Side-chain replacements in a nanobody against MalT

The target was the HTH-type transcriptional regulator MalT from Micromonospora, possibly a single domain of it.

Target sequence: MSDLVRGADERRADEPPKRPAGPERTLDEPLTERELTILRYLQSILSNVEIASELSLSVNTVKTHVRNIYRKLDATRRREAVRRARELRLI

Starting nanobody, numbered sequentially along the chain: EVQLVESGGGQVETGGSLRLSCQASGSTSSILDVAWFRQRPGKEREFVATIASKSGRITYGSSVKGRFTISRDNAKSTVYLQMNSLKPEDTAVYYCYAGSIYGPSWGQGTQVTVSS

Predicted structure:
């Protein structure tokens, strides 16, 4: 069974849902609001160019934020950054 | 959070056309992009087209560029894939995908069969 089996293992939540813009509780250097916004987009299939269009930023600005996100999350790849962010409950 | 339902699949002859629909429901304001993927017999699922939620920017896979058109109707929370000049190689299950702030969602898929 695929991911549906894991979804069928319903979990009860004892605390409220994670806030999209909440501060990072386990990072030495917290993500900024802009970095958190871009991090949410890193969960999509959109390229950095497409993310730049979504946020009305230059591609270079998005690349700089992505680089900072990777550094703060100790990640070298997009998939790893998203995985780390989910483990830390930032997303 | 986001549910996706595809429709419009079927059988068509080479050179024909079909339009697929993907209707989104649930937490649709959380959607970052909507895409079409397809899985041809014996192959891995592959990217077909995407439309970004805010900007409306569109990107196509190279095998369908010029033949397929992705579009949307925000009032109906629906994304379309117009498929023209169909070839037998386009035979596949077509899946709607949505990226969201809560993670990805997939539809159940709709079969497209292009006969010689």
């Amino acid at each position: 069974m695929s991911d549906l089996v894991r979804g069928a293992d319903e979990r009860r939540a004892d605390e409220p849902p994670k806030r999209p813009a909440g501060p990072e509780r386990t990072l030495d250097e917290p993500l900024t609001e802009r970095e958190l916004t871009i991090l949410r987009y890193l969960q999509s299939i959109l390229s950095n160019v497409e993310i730049a269009s979504e946020l009305s930023l230059s591609v270079n600005t998005v690349k700089t934020h992505v680089r900072n996100i990777y550094r703060k999350l100790d990640a070298t790849r997009r998939r790893e950054a998203v995985r780390r962010a989910r483990e830390l409950r930032l997303i | 959070e986001v549910q996706l339902v595809e429709s419009g699949g079927g059988q068509v002859e080479t050179g024909g056309s079909l339009r697929l629909s993907c209707q989104a429901s649930g937490s649709t304001s959380s959607i970052l992009d909507v895409a079409w993927f397809r899985q041809r017999p014996g192959k891995e699922r592959e990217f077909v087209a995407t439309i970004a939620s805010k900007s409306g920017r569109i990107t196509y896979g190279s095998s369908v560029k010029g033949r397929f058109t992705i579009s949307r109707d925000n009032a109906k929370s629906t994304v379309y894939l117009q498929m023209n000049s169909l070839k037998p190689e386009d035979t596949a299950v077509y899946y709607c995908y949505a990226g969201s702030i809560y993670g990805p969602s997939w539809g159940q898929g709709t079969q497209v069969t292009v006969s010689s």

All structures and binding outcomes described here were predicted by a computer model, and none was measured.

Round 1. The starting nanobody, serving as the first reference, received S55T in CDR2 and S100T in CDR3. S55 had rested against target S53 and hydrogen-bonded to target E54, partly through backbone, while S100 had grazed target Q43. The pair scored above the start and became the reference. T55 kept those bonds and added packing against E54, T100 brushed target R40 and Q43, and binder R57 stopped packing against target E50. Threonine's extra methyl group may have improved the fit around E54, although neither replacement was tested alone.

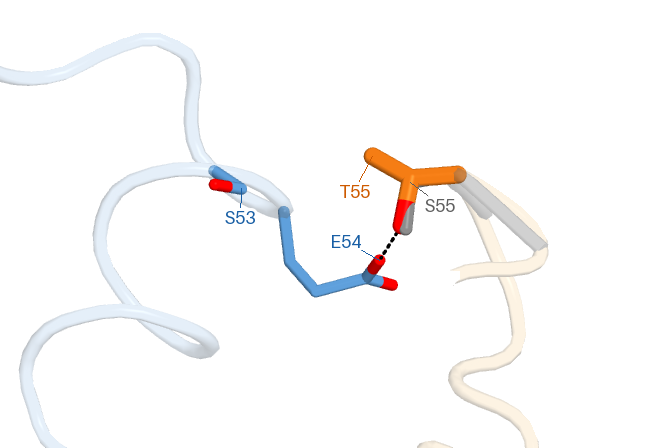
S55T beside target S53 and E54, with the old binder laid onto the new pose, the old side chain gray, the new one orange and target residues blue. Here and below, any dashes link polar atoms that lie close in one sampled model; the text counts only contacts that most of the models share.

Round 2. R57I in CDR2 was paired with Y102P in CDR3. R57 had made light contact with target E50 and S53, and Y102 with target Q43. The variant scored far below the reference and was dropped. The model could not place it on the target with confidence. Losing a positive charge near E50 or constraining the CDR3 backbone with proline could each have been responsible.

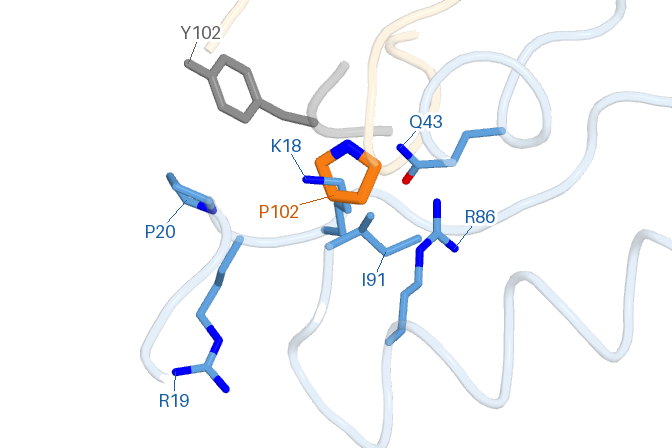
Y102P laid onto the earlier design's pose, near target K18, R19, P20, Q43 and R86.

Round 3. The single replacement D33F changed a CDR1 aspartate that lay against target L46. It was predicted to weaken binding greatly, and D33 stayed. No reliable complex emerged. Although a leucine neighbour might seem to invite a hydrophobic partner, the ring may have been too large, or the aspartate's polar group may have helped organize the binder's loops.

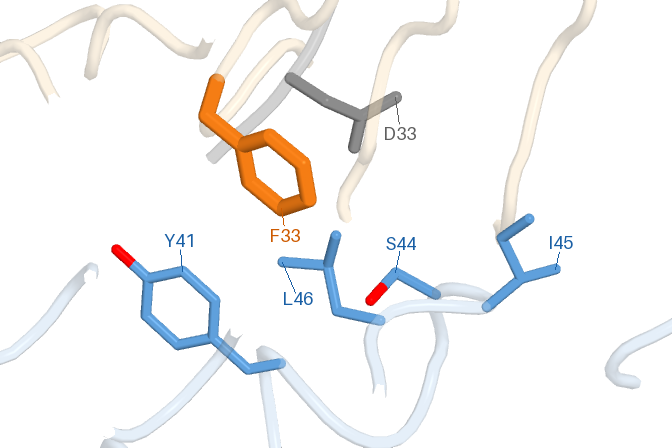
D33F with target Y41, S44, I45 and L46.

Round 4. R57A shortened the CDR2 arginine that skimmed target E50 and S53, and G99D gave a side chain to a CDR3 glycine just touching target S44. Together they scored far below the reference, and neither was kept. The binding geometry became uncertain. Both shifted the binder toward negative charge, perhaps a poor match for target E50 and E54, and position 99 may also have needed glycine's small size.

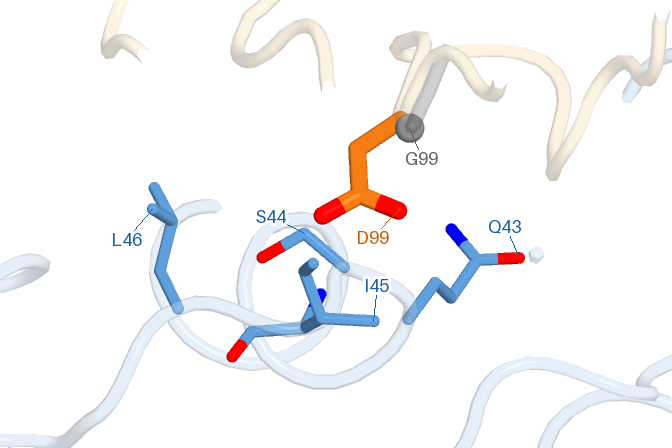
G99D laid onto the earlier design's pose, beside target Q43, S44, I45 and L46.

Round 5. K54D in CDR2 came with T100H in CDR3. K54 had leaned on target E54 and shared a backbone hydrogen bond with it, whereas T100 had only brushed target R40 and Q43. The model predicted much weaker binding, so the reference stood. It offered no dependable arrangement of the two proteins. Repulsion between the new aspartate and target E54 was a plausible cause, but the histidine could also have contributed.

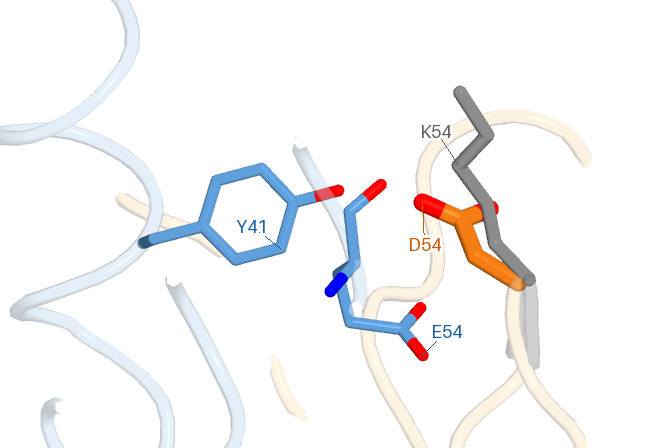
K54D laid onto the earlier design's pose, with target Y41 and E54.

Round 6. Y102F removed the hydroxyl from a CDR3 tyrosine in marginal contact with target Q43. This variant scored about level with the reference and was not adopted. Phenylalanine made the same faint contact, suggesting that the hydroxyl added little at this edge of the interface.

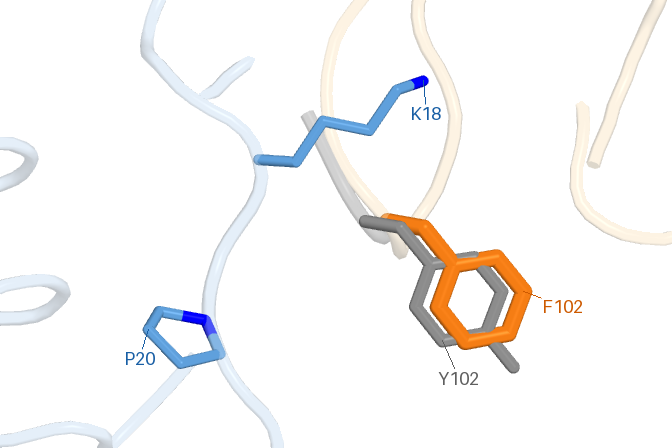
Y102F near target K18 and P20.

Round 7. T50W put tryptophan in place of a CDR2 threonine that lightly touched target R11 and I45. Predicted binding weakened sharply, and T50 was retained. The variant had no trustworthy docked position. Binder F37, F47 and Y97 already gathered around target I45, so there was probably no room for an indole ring. A light contact need not mean that an empty pocket lies nearby.

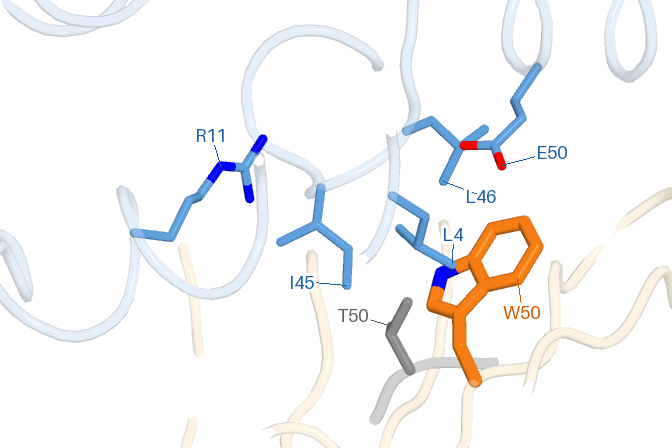
T50W among target L4, R11, I45, L46 and E50.

Round 8. Two tryptophans entered together, K54W in CDR2 and Y97W in CDR3. K54 had met target E54 through packing and a backbone hydrogen bond, and Y97 had pressed against target A13 and I45. The design scored far below the reference and was set aside. Its placement was too uncertain to assign contacts. Crowding near I45 was one possible cause, though the effects of the two rings could not be separated.

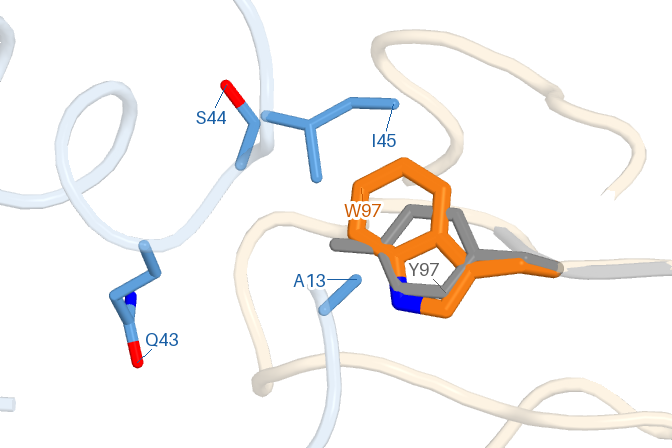
Y97W laid onto the earlier design's pose, with target A13, Q43, S44 and I45.

Round 9. G56D in CDR2 was combined with Y102F. G56 had sat at the fringe of target E54, and Y102 at the fringe of target Q43. The combination was predicted to weaken binding and was not carried forward. D56 found no consistent partner, F102 still grazed Q43, and binder R57 regained its packing against target E50. Because Y102F alone had been neutral, G56D was the likely cause, perhaps through repulsion from E54 or the loss of a flexible glycine in the loop.

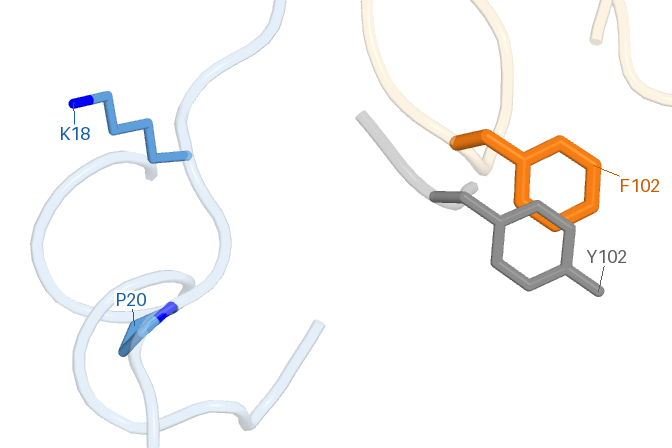
Y102F, one of this round's two replacements, with target K18 and P20.

Round 10. P104H replaced a CDR3 proline that had glancing contacts with target E15, P17 and R86. It scored below the reference, which kept its proline. The histidine made no lasting contact with the target, although binder R57 again settled against target E50. Proline's rigid ring may have mattered for holding CDR3 in shape.

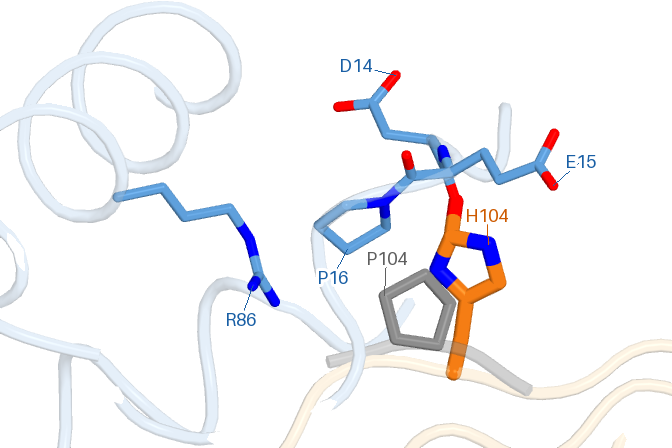
P104H beside target D14, E15, P16 and R86.

Round 11. L32A in CDR1 accompanied G103R in CDR3. L32 had nestled against target Y41 and S44, while G103 had just reached target Q43 and R86. Binding was predicted to weaken greatly, and both replacements were discarded. The model settled on no convincing complex. Alanine may have given up useful hydrophobic contact with Y41, and arginine would have brought bulk and positive charge close to R86.

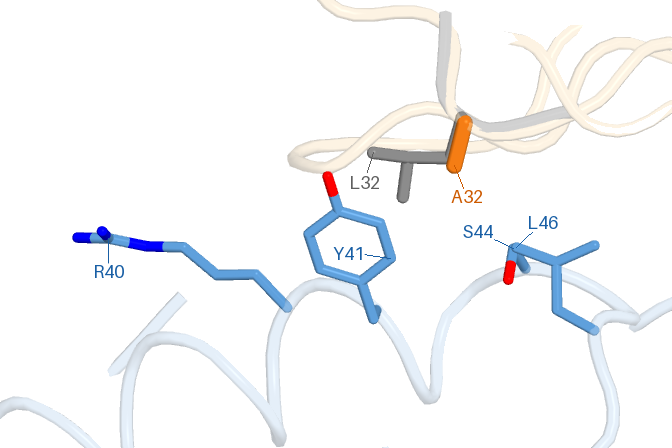
L32A with target R40, Y41, S44 and L46.

Round 12. K54L exchanged the CDR2 lysine that lay along target E54 and formed a backbone hydrogen bond with it. Predicted binding was essentially unchanged, and the reference kept K54. Leucine preserved both interactions, though binder T55 lost its packing against target S53. The positive charge therefore seemed dispensable: a backbone bond does not require it, and leucine could stand in for the hydrocarbon part of lysine.

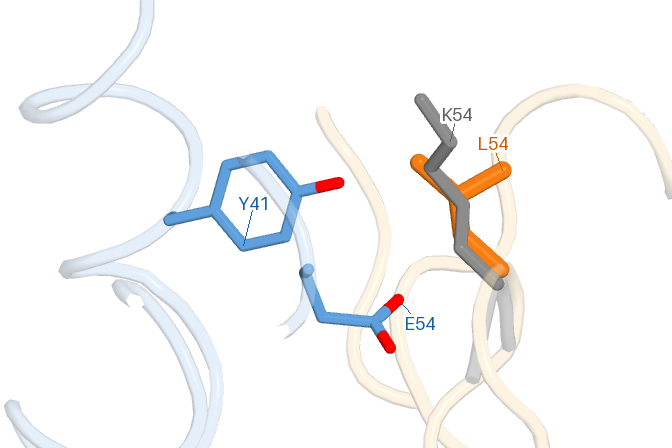
K54L next to target Y41 and E54.

Round 13. G103T added a branched side chain to the CDR3 glycine in faint contact with target Q43 and R86. The result scored below the reference and was not kept. Threonine lost those contacts and merely grazed target P17. This stretch of the loop may have relied on glycine's compactness, or on backbone angles that other residues adopt less easily.

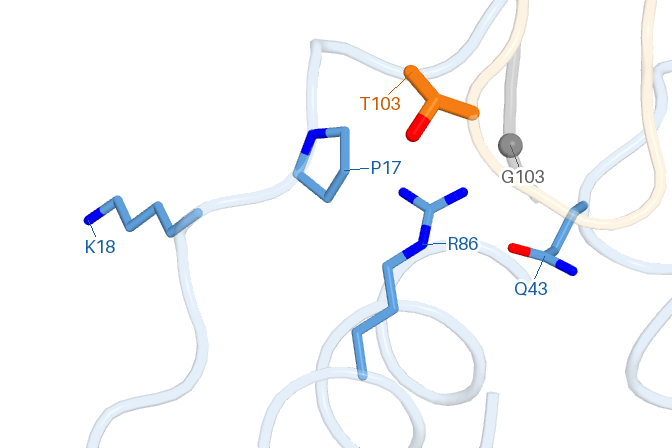
G103T among target P17, K18, Q43 and R86.

Round 14. Y102W enlarged the CDR3 aromatic residue that skimmed target Q43. The model predicted weaker binding, leaving the reference unchanged. Tryptophan touched Q43 just as lightly, while binder R57 gained packing against target E50 and binder F47 lost it against target A8. Since phenylalanine had been tolerated, the larger ring may have shifted the binder without earning a useful contact of its own.

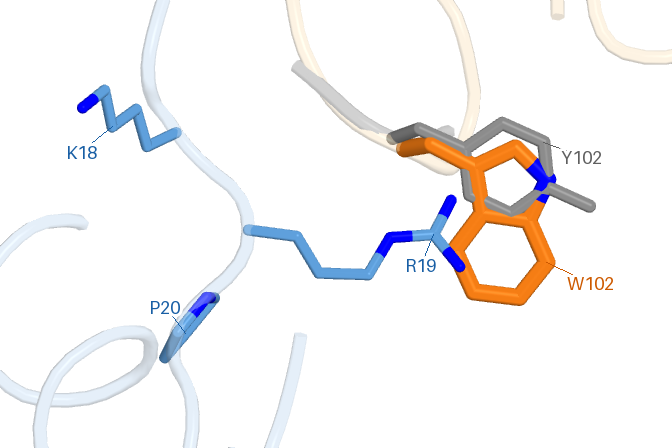
Y102W near target K18, R19 and P20.

Round 15. Y97L substituted leucine for the CDR3 tyrosine that rested on target A13 and I45. It scored above the reference and took its place. L97 only brushed I45, but binder A35 now packed against that residue, and binder W106 lost its packing against target A13. The smaller side chain may have let I45 sit closer to the body of the nanobody. A replacement can thus help even when the changed residue itself makes less contact.

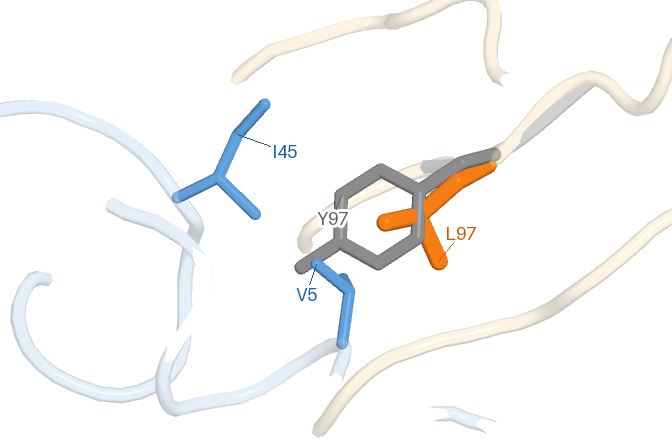
Y97L with target V5 and I45, the old binder laid onto the new pose.

Round 16. The binder received L32F in CDR1 and S53A in CDR2. L32 had fitted against target Y41 and S44, and binder S53 had lightly touched target E54. This pair scored far below the new reference and was abandoned. No bound arrangement was predicted with confidence. Phenylalanine may have fitted poorly in the leucine's space, or the serine hydroxyl may have supported CDR2, and the round could not distinguish these explanations.

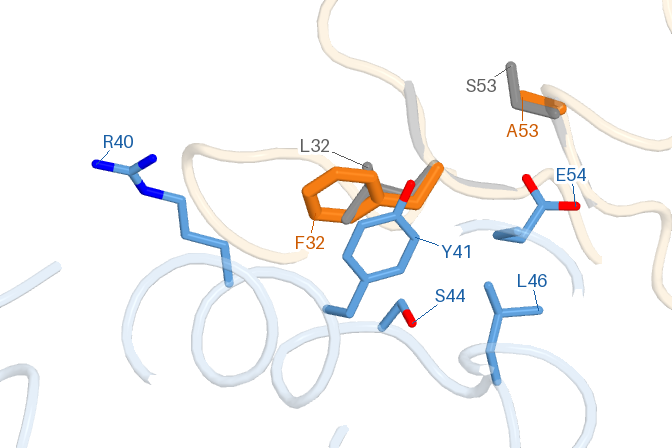
L32F and S53A laid onto the earlier design's pose, with target R40, Y41, S44, L46 and E54.

Round 17. D33V placed a compact hydrophobic residue at the CDR1 position that abutted target L46. It was predicted to weaken binding severely, so the aspartate remained. The model could not position this variant reliably. With valine faring as poorly as phenylalanine, size alone seemed an insufficient explanation. Aspartate's charge or hydrogen bonding probably mattered, though its contact with L46 did not reveal why.

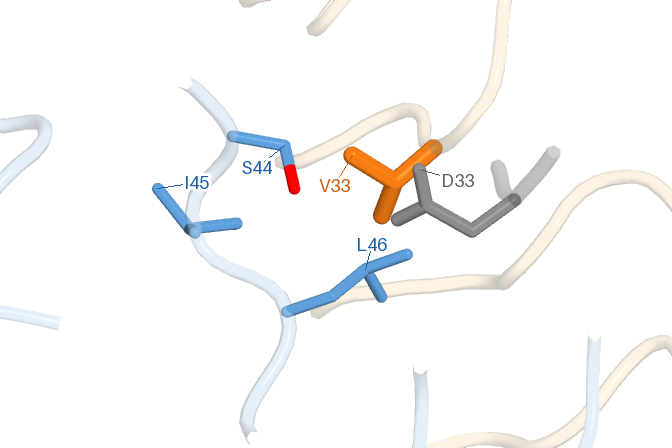
D33V beside target S44, I45 and L46.

Round 18. T59I replaced a CDR2 threonine that hydrogen-bonded to target E50. The change was predicted to strengthen binding, and the variant became the reference. Isoleucine packed against E50 in place of the bond, and binder S53 gained a backbone hydrogen bond to target E54. Glutamate has a hydrocarbon stem as well as a charged tip, and covering that stem may have seated CDR2 better than a hydrogen bond in competition with water.

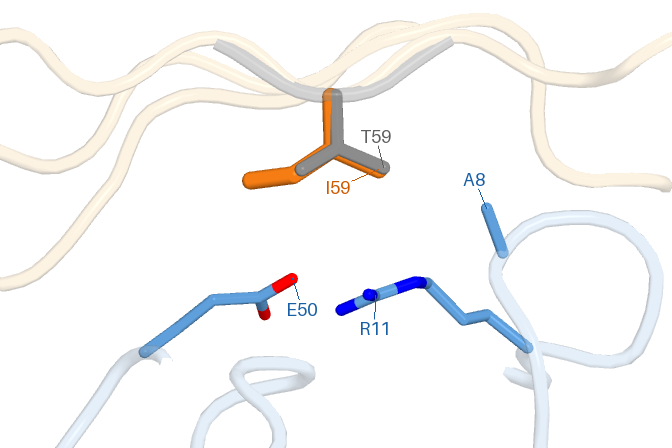
T59I with target A8, R11 and E50, the old binder laid onto the new pose.

The best design overall came from round 18. It carried S55T, T59I, Y97L and S100T, scored far above the starting nanobody, and had a confidently predicted interface.

Final nanobody: EVQLVESGGGQVETGGSLRLSCQASGSTSSILDVAWFRQRPGKEREFVATIASKTGRIIYGSSVKGRFTISRDNAKSTVYLQMNSLKPEDTAVYYCLAGTIYGPSWGQGTQVTVSS

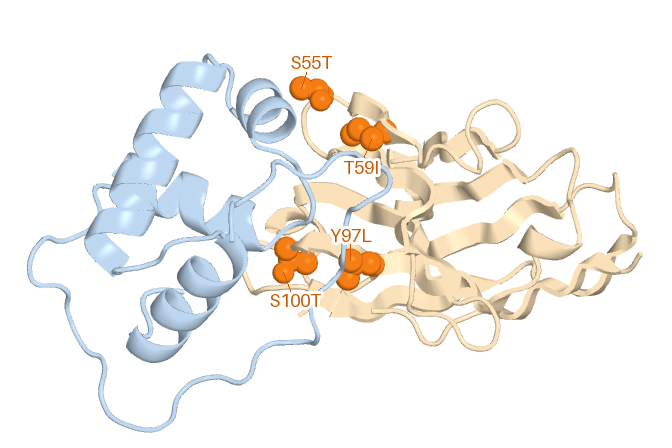
The whole final complex, with the target pale blue, the binder pale orange and the side chains that differ from the start as orange spheres.

The predictions favored a binder that enclosed the target's S44 to L46 loop with closely fitting side chains. Binder F37, F47 and T50 surrounded target I45, binder D33 and A52 met target L46, and binder L32 lay against nearby target Y41. Leucine was preferred to tyrosine at binder position 97, threonine to tryptophan at 50, and aspartate to either hydrophobic residue tried at 33. Leucine remained the safest choice at 32, although it was only ever replaced alongside another residue.

On the target helix bearing E50, S53 and E54, the predictions favored hydrogen bonds from CDR2 supported by modest nonpolar packing. Binder S53, K54 and T55 all made backbone hydrogen bonds with target E54, and position 54 accepted leucine as well as lysine. Binder T55 offered both a hydroxyl and a methyl group, binder I59 covered target E50, and binder R57 hydrogen-bonded to target S53. Both designs that added an aspartate near target E54 scored below the reference, as did both that removed binder R57, though each carried a second replacement.

In CDR3, binder I101 lay against target R40 and formed a backbone hydrogen bond with target Q43. Beside it, the predictions favored tyrosine or phenylalanine at 102, glycine at 103 and proline at 104, the last two probably for loop shape. Overall, they argued against added negative charge near target E54, changes to that glycine and proline, and larger aromatic side chains at the interface.